The binder covers a largely nonpolar patch on the bacterial conjugal transfer protein TraL, where short helices, their neighbouring loops and a pair of strands come together. It is an 88-residue miniprotein that meets this surface with its third and fourth helices. All structures and effects described here come from computation, not from experiment.

Target sequence: MNVIKYTISALLAVFVLSPSSGYSASQDACAIWICLPGGFPSGCSGAYSEFKKRIKKGRDPLPRLSSCTTGPNGEKVDGHYQLGYERFEPCDDGYVLRERSQGYRAIEGACYRQFCAPSQFQDNSSCQNYTAVLRPKPYYVKMWVNGDYLGQYFY

Starting binder: GLEEIEEFLKKAKGKDPESVFPEIIKLLREFLKDGGISNFSELLSVILNVIVLVRKYLRDDSKKGLISEEDFKEFLARLFRLALSRAQ

A model of the two together, with the target as the first chain:
């Protein structure tokens, strides 16, 4: 007998059907906390849909964890996230990224040899730069749970 | 419960991830089956605490048999499949 399986099904129905006097994040939104670090594997389609919808509407890509862990009998868990933007992948060791922006977005980037002179003589062959690699997914979420850093996840 | 999983993870440091992850999943499945988990908030809390425990005890302190980022992603996929199977 799978009591846990029945309990989970009942929980989903209760959350969906419950008359709410306050707001809690939807189950799909809350599942982003586990689906995003895994890259939205098979079975995370609801969470991924919610993730994309939140981004399209200009909202944070995931809810505050406190909106998800409101039950009186839940295990204590606390979490926070930081959002950011990195257009380019890091340069190789020994190189420094230089970005050229047009408007509020970086358009070009190059990785320059770290110890080359910044003068007009930088174009000698030992100081060749290379084109910085664009991130196809430049936005990120950094996540912490119970004060422990979980990771940085690009989207 | 979570104490049992934590005690296992303390002993698992330095062991191969392929031997560790199935046991964590087994222990978690037993906890979810036997425990009084009654709502999604509790399930999510348990899942996140397991993720944190794995990251805490299997983090690469240098090069000593700790999980890589790819191993961690594989574990998350296994963990999510467990959560889905419980929802059915």
């Amino acid at each position: 007998m799978n009591v846990i399986k029945y309990t989970i099904s009942a929980l989903l129905a209760v959350f969906v059907l419950s008359p709410s006097s306050g707001y809690s994040a939807s189950q799909d939104a809350c599942a982003i906390w586990i689906c995003l670090p895994g890259g939205f594997p098979s079975g995370c389609s609801g969470a991924y849909s919610e993730f994309k919808k939140r981004i399209k509407k200009g909202r944070d890509p995931l809810p505050r964890l406190s909106s998800c862990t409101t039950g009186p009998n839940g295990e204590k868990v606390d979490g926070h996230y930081q959002l950011g933007y990195e257009r380019f992948e890091p340069c190789d060791d020994g190189y420094v990224l230089r970005e050229r922006s047009q408007g509020y977005r970086a358009i070009e980037g190059a990785c320059y040899r770290q110890f080359c002179a910044p003068s007009q003589f930088q174009d000698n062959s030992s100081c060749q730069n290379y084109t910085a690699v664009l991130r196809p997914k430049p936005y990120y979420v950094k996540m912490w749970v119970n004060g422990d850093y979980l990771g940085q996840y690009f989207y | 419960g979570l104490e049992e999983i934590e005690e296992f993870l303390k002993k698992a440091k330095g062991k191969d991830p392929e031997s560790v992850f199935p046991e964590i999943i087994k222990l978690l499945r037993e906890f979810l089956k036997d425990g009084g988990i009654s709502n999604f908030s509790e399930l999510l809390s348990v899942i996140l605490n397991v993720i944190v425990l794995v990251r805490k005890y299997l983090r690469d302190d240098s090069k000593k048999g700790l999980i890589s980022e790819e191993d961690f992603k594989e574990f998350l996929a296994r963990l999510f499949r467990l959560a889905l199977s419980r929802a059915q």

Each trial alters the baseline, meaning the best design so far. Substitutions are always in the binder.

Trial 1. Is predicted binding gained or reduced with Ser45Asp?

Result: Reduced. In helix 3, both serine and aspartate lie against target Val77, but the binder shifts, and its contacts with target Trp33, Gly38 and Asn73 give way to others. A charge beside a nonpolar valine is probably harder to accommodate than a small hydroxyl. Ser45 stays.

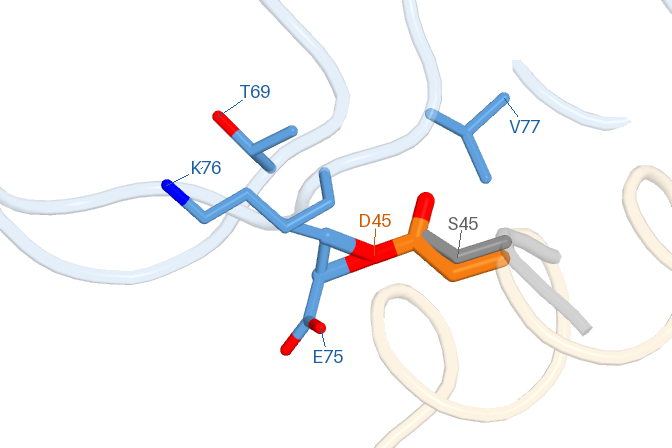
Ser45Asp near target Thr69, Glu75, Lys76 and Val77, with the old side chain gray, the new one orange and target residues blue. Here and below, any dashes link polar atoms that lie close in one sampled model; a bond that most other predictions lack is treated as absent in the text.

Trial 2. Relative to the baseline, would Arg86Phe be expected to raise or lower binding?

Result: Lower it, most likely. Neither side chain at this helix 4 position holds a steady contact with the target. Elsewhere, binder Leu44 loses target Cys30 and binder Leu48 loses target Ile34, an indirect effect that the local contacts do not explain. Arg86 stays.

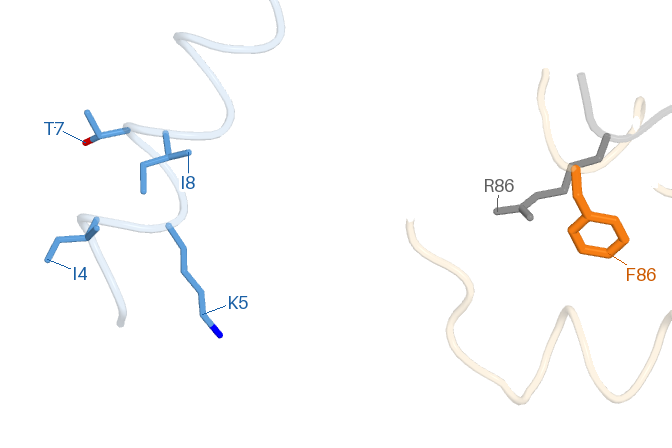
Arg86Phe, shown with target Ile4, Lys5, Thr7 and Ile8.

Trial 3. What is the predicted binding outcome of Ile51Leu?

Result: No meaningful shift. The helix 3 isoleucine bridges target Ile34 and Leu150, whereas leucine reaches only Leu150, and the binder moves. Similar size and nonpolar character seem enough to preserve the fit. The baseline keeps Ile51.

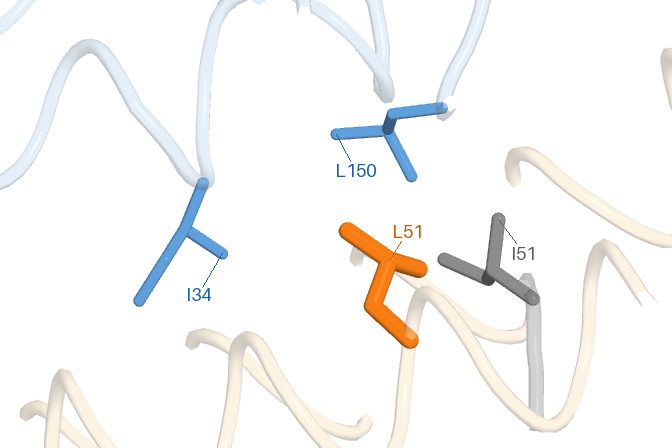
Ile51Leu beside target Ile34 and Leu150.

Trial 4. What is the modelled effect of Ser41Pro on binding?

Result: Positive. Serine, near the start of helix 3, hydrogen-bonds to the backbone of target Cys68 and touches target Thr69. Proline gives up that bond but keeps Thr69, which binder Leu44 now reaches too. Proline suits the first turn of a helix and may hold this end in a useful shape. Pro41 joins the baseline.

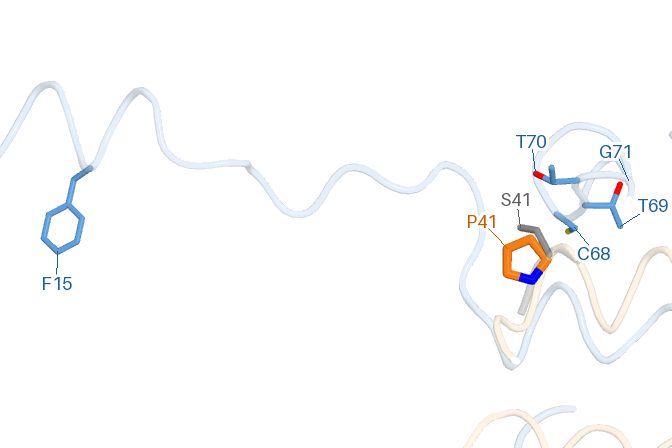
Ser41Pro with target Phe15, Cys68, Thr69, Thr70 and Gly71.

Trial 5. True or false: Pro41Asn would boost the binder's predicted affinity.

Result: False; it goes down. Asparagine trades proline's contact with target Thr69 for contact with target Cys68, including a backbone hydrogen bond like the one serine made. That bond appears to be worth less than the rigid ring. Pro41 stays.

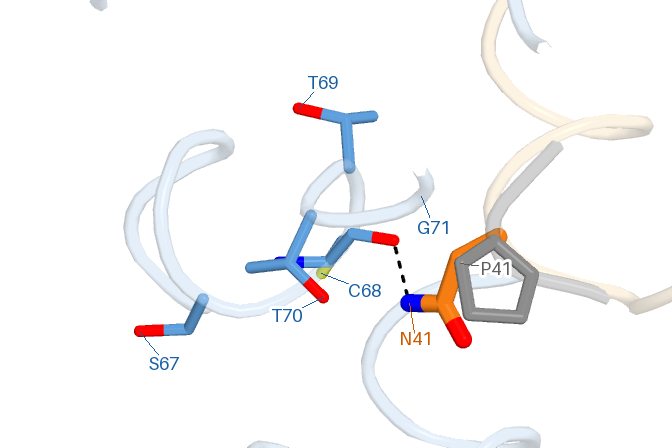
Pro41Asn beside target residues Ser67 to Gly71.

Trial 6. Is Ile51Asn likely to strengthen binding in the model?

Result: No, it probably weakens it greatly. Asparagine keeps target Leu150 but loses target Ile34, the binder shifts, and its Leu76 leaves target Pro37 and Gly38. Leucine also lost Ile34 without such a penalty, so the likelier problem is a polar amide in nonpolar surroundings. Ile51 stays.

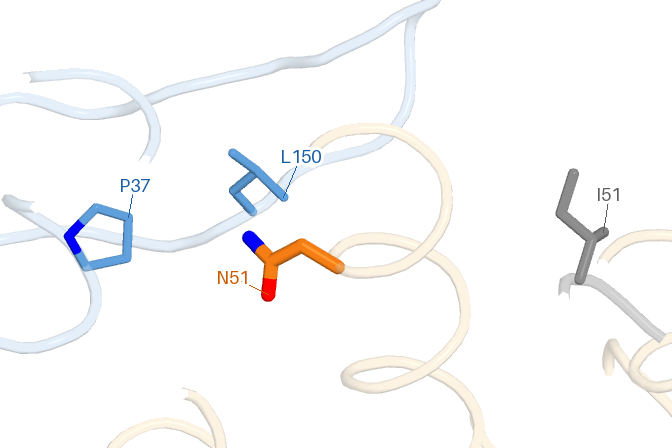
Ile51Asn near target Pro37 and Leu150, with the old binder laid onto the new pose.

Trial 7. Is computed binding gained or reduced with Leu48Val?

Result: Reduced. Leucine, midway along helix 3, nestles among target Trp33, Leu65 and Val145. Valine keeps the latter two and picks up target Val77, but loses Trp33, while binder Ile51 loses target Ile34. The shorter side chain may fill this pocket less well. Leu48 stays.

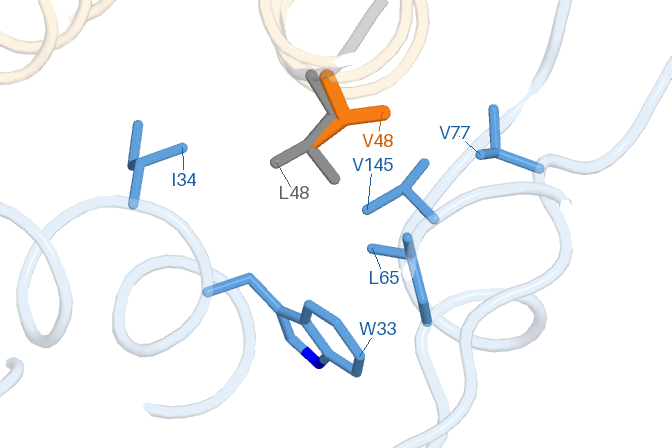
Leu48Val among target Trp33, Ile34, Leu65, Val77 and Val145.

Trial 8. Would Leu48Trp be expected to raise or lower binding relative to the baseline?

Result: Lower it, most likely by a lot. Tryptophan retains leucine's partners and adds target Val77 and Leu150, and binder Arg59 gains a salt bridge to target Asp148. Yet the binder is displaced, with its Ser45 leaving target Val77 and its Ile47 leaving target Ile34. The ring seems too bulky to let the helix settle. Leu48 stays.

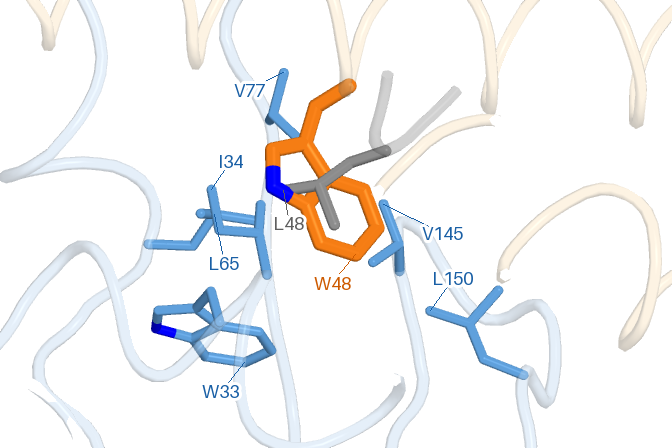
Leu48Trp among target Trp33, Ile34, Leu65, Val77, Val145 and Leu150.

Trial 9. What binding outcome is predicted for Phe80Ile?

Result: No meaningful shift. From helix 4, phenylalanine covers target Ala31, Ile34, Cys35, Gly43 and Cys44. Isoleucine lets go of Ala31 and Gly43, keeps the rest and adds the target's Pro41. An aromatic ring appears unnecessary here, but with no gain, Phe80 remains for the next trial.

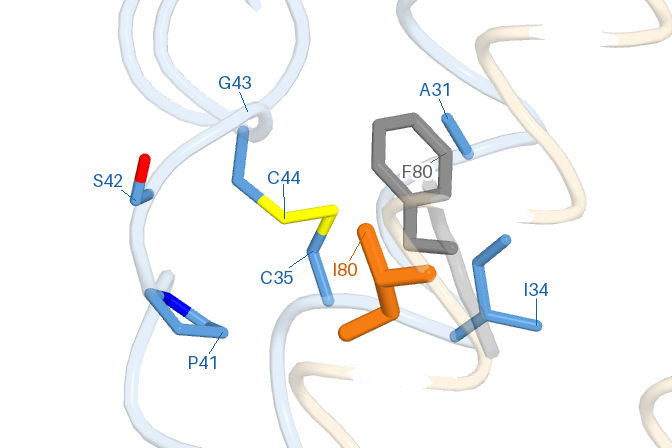
Phe80Ile against target Ala31, Ile34, Cys35 and the stretch from Pro41 to Cys44.

Trial 10. What is the predicted effect of Phe80Val on binding?

Result: Positive. Valine keeps only target Ile34, Cys35 and Cys44, while binder Glu42 gains target Gly71 and binder Leu76 loses target Gly38. A compact nonpolar group may let helix 4 sit more comfortably, though the contacts do not show why valine outdoes isoleucine. Val80 joins the baseline.

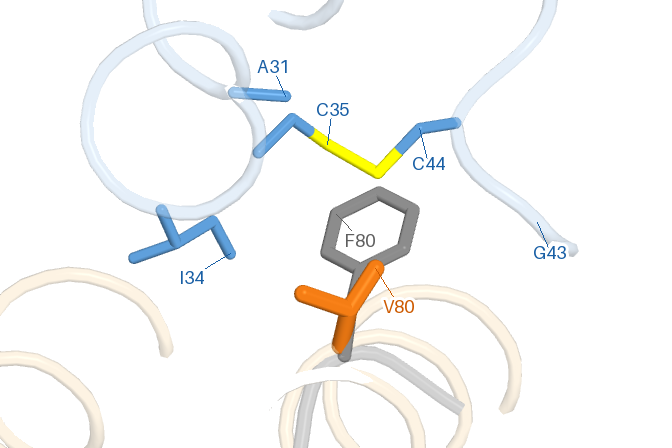
Phe80Val against target Ala31, Ile34, Cys35, Gly43 and Cys44.

Trial 11. True or false: Asn49Gln would boost modelled affinity for the target.

Result: False; it stays level. The helix 3 asparagine hydrogen-bonds to target Asn146 and the backbone of target Lys76. The longer glutamine makes neither bond and only grazes target Val77 and Asn146. Those bonds seem to add little, perhaps because water can replace them. Asn49 is kept in this trial.

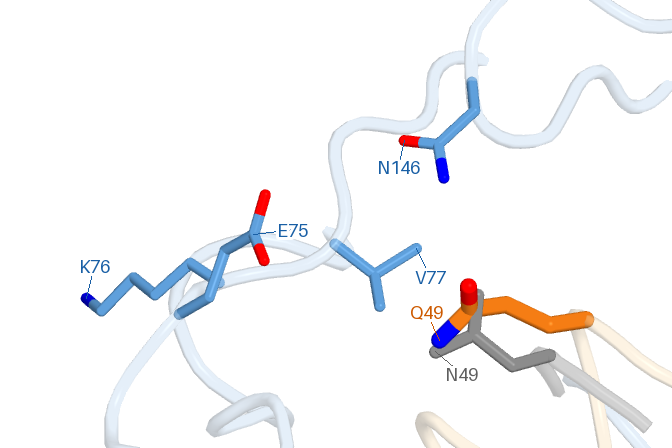
Asn49Gln near target Glu75, Lys76, Val77 and Asn146.

Trial 12. Are Leu48Val and Arg81Thr together likely to strengthen predicted binding?

Result: No, they are probably neutral. Valine retains target Val77 and Val145 but loses target Ile34 and Leu65. In helix 4, arginine only brushes target Ser42, and threonine has no lasting contact. Leu48Val alone was unfavorable on an earlier baseline, so either Thr81 or the now-present Val80 may be offsetting it. Neither substitution is kept.

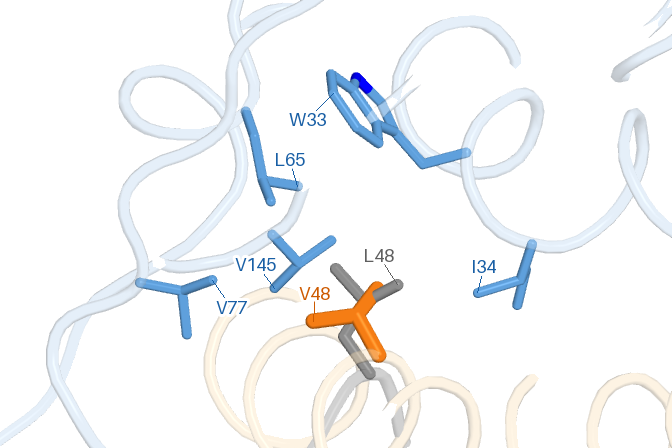
Leu48Val among target Trp33, Ile34, Leu65, Val77 and Val145.

Trial 13. Is predicted binding gained or reduced with Gln88Leu?

Result: Neither; it is about unchanged. Glutamine at the binder's C-terminus skims target Gln27, and leucine finds no steady partner. Binder Arg55 gains target Tyr149, but the terminus itself seems too peripheral to matter much. Gln88 stays.

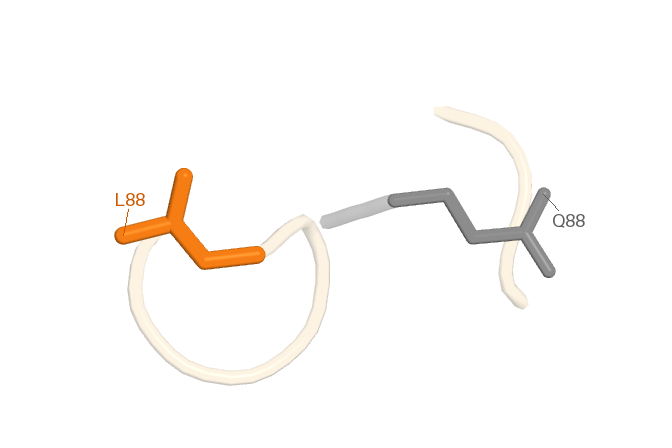
Gln88Leu, with the old binder laid onto the new pose and no target residue close enough to draw.

Trial 14. Relative to the baseline, would Glu42Leu with Ala83Asn be expected to raise or lower binding?

Result: Lower it, most likely. Early in helix 3, glutamate lies along the target loop at Gly71, Asn73 and Gly74, hydrogen-bonding to the backbone of the latter two. Leucine cannot make those bonds and touches target Glu75 instead. In helix 4, alanine lightly touches target Ile34, asparagine makes no steady contact, and binder Leu48 and Val80 both lose Ile34. Either substitution could be responsible, and both are dropped.

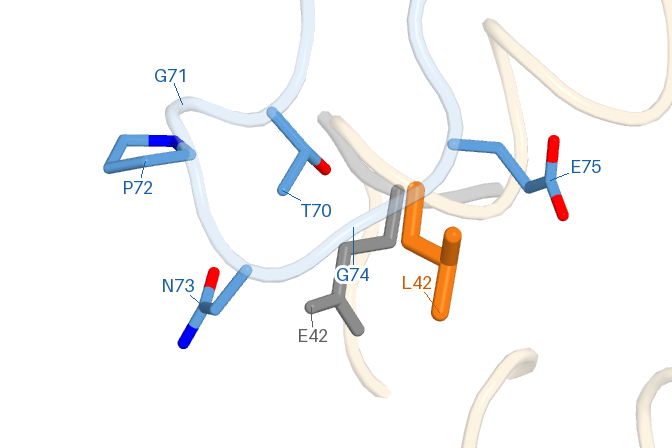
Glu42Leu beside the target loop from Thr70 to Glu75.

Trial 15. What is the computed binding outcome of Pro41Leu?

Result: A reduction. Proline touches target Tyr23 and Thr69 in this baseline. Leucine reaches target Cys30 and Cys68 instead, and binder Leu44 loses Cys68. With serine, asparagine and leucine all trailing proline, its shape and rigidity seem to count for more than nonpolar character alone. Pro41 stays.

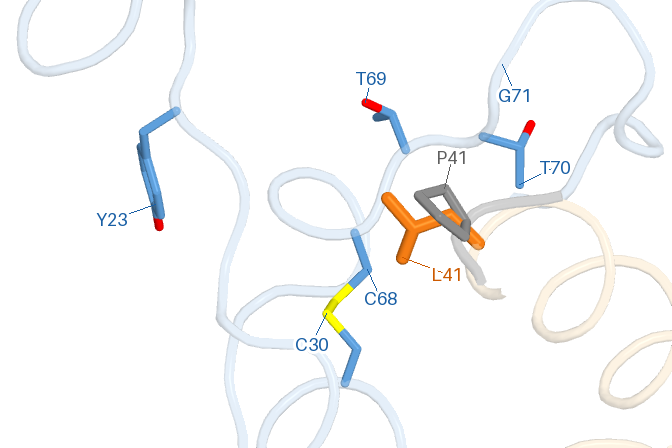
Pro41Leu with target Tyr23, Cys30 and Cys68 to Gly71.

Trial 16. What is the expected effect on binding of Asn49Gln with Leu76Val?

Result: Positive. Glutamine exchanges asparagine's hydrogen bonds for contact with target Val77. In helix 4, leucine touches target Pro37, whereas valine reaches both Pro37 and Gly38. Binder Val52 gains target Leu150, and binder Val80 swaps target Cys44 for target Pro41. Asn49Gln alone was neutral on this baseline, which points to Val76 fitting the surface better, although it may need Gln49 to do so. Both join the baseline.

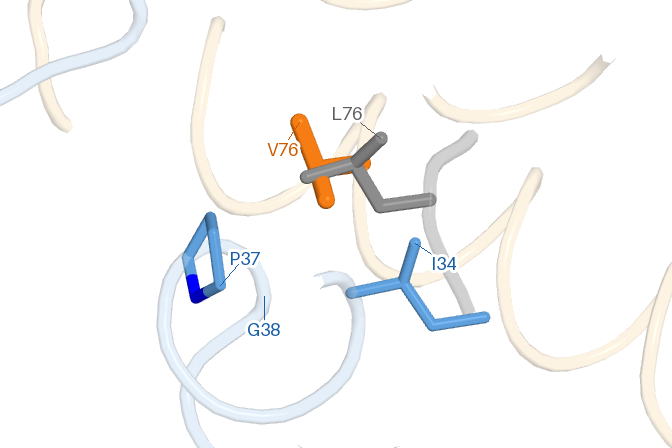
Leu76Val near target Ile34, Pro37 and Gly38.

Trial 17. True or false: Leu48Phe would boost predicted affinity.

Result: False; it falls sharply. Phenylalanine keeps leucine's contacts with target Trp33, Ile34, Leu65 and Val145 and adds target Leu150. However, binder Val52 loses Leu150 and binder Ser45 loses target Val77. As with tryptophan, the larger ring seems to gain contacts at its neighbours' expense. Leu48 stays.

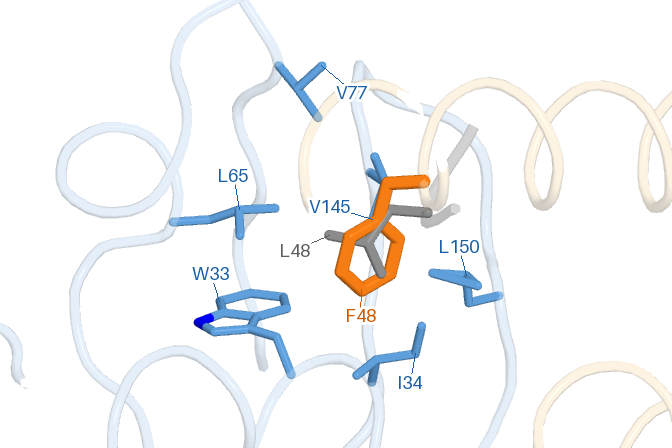
Leu48Phe among target Trp33, Ile34, Leu65, Val77, Val145 and Leu150.

The best design overall comes from trial 16 and carries Ser41Pro, Asn49Gln, Leu76Val and Phe80Val. It is predicted to bind far better than the starting binder, and its interface is modelled with confidence.

Final binder: GLEEIEEFLKKAKGKDPESVFPEIIKLLREFLKDGGISNFPELLSVILQVIVLVRKYLRDDSKKGLISEEDFKEFVARLVRLALSRAQ

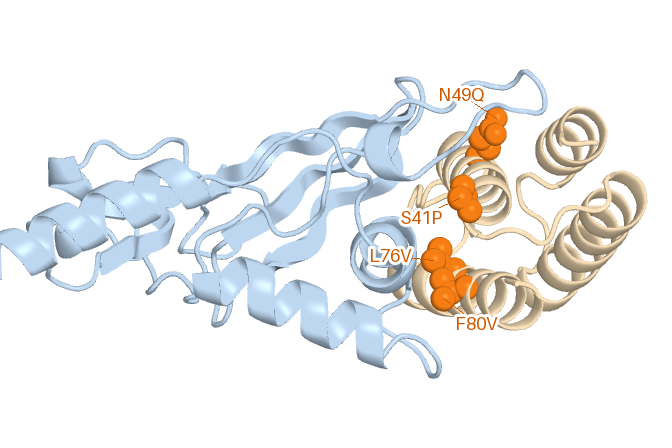
The whole final complex, with the target pale blue, the binder pale orange and the side chains that differ from the start as orange spheres.

On this target, the predictions favor a core of medium-sized aliphatic side chains on helix 3. Binder Leu48 fits among target Trp33, Ile34, Leu65 and Val145, binder Leu44 and Ile47 also cover Ile34, and binder Ile51 and Val52 meet target Leu150. Position 48 does best with leucine, and position 51 takes isoleucine or leucine. At the start of that helix, the models prefer proline at 41, against target Thr69. The best design also keeps polar groups at the rim, where binder Glu42 hydrogen-bonds to target Asn73, and binder Arg55 to target Tyr153 and the Leu150 backbone.

On helix 4, the predictions favor compact nonpolar side chains: Val80 against target Ile34 and Cys35, and Val76, tested only alongside Gln49, against target Pro37 and Gly38. They disfavor aromatic rings at binder position 48, asparagine at 51, aspartate at 45, phenylalanine at 86 and the pairing of Leu42 with Asn83. Throughout, a side chain that fits its site tends to fare better in the models than one that simply makes more contacts.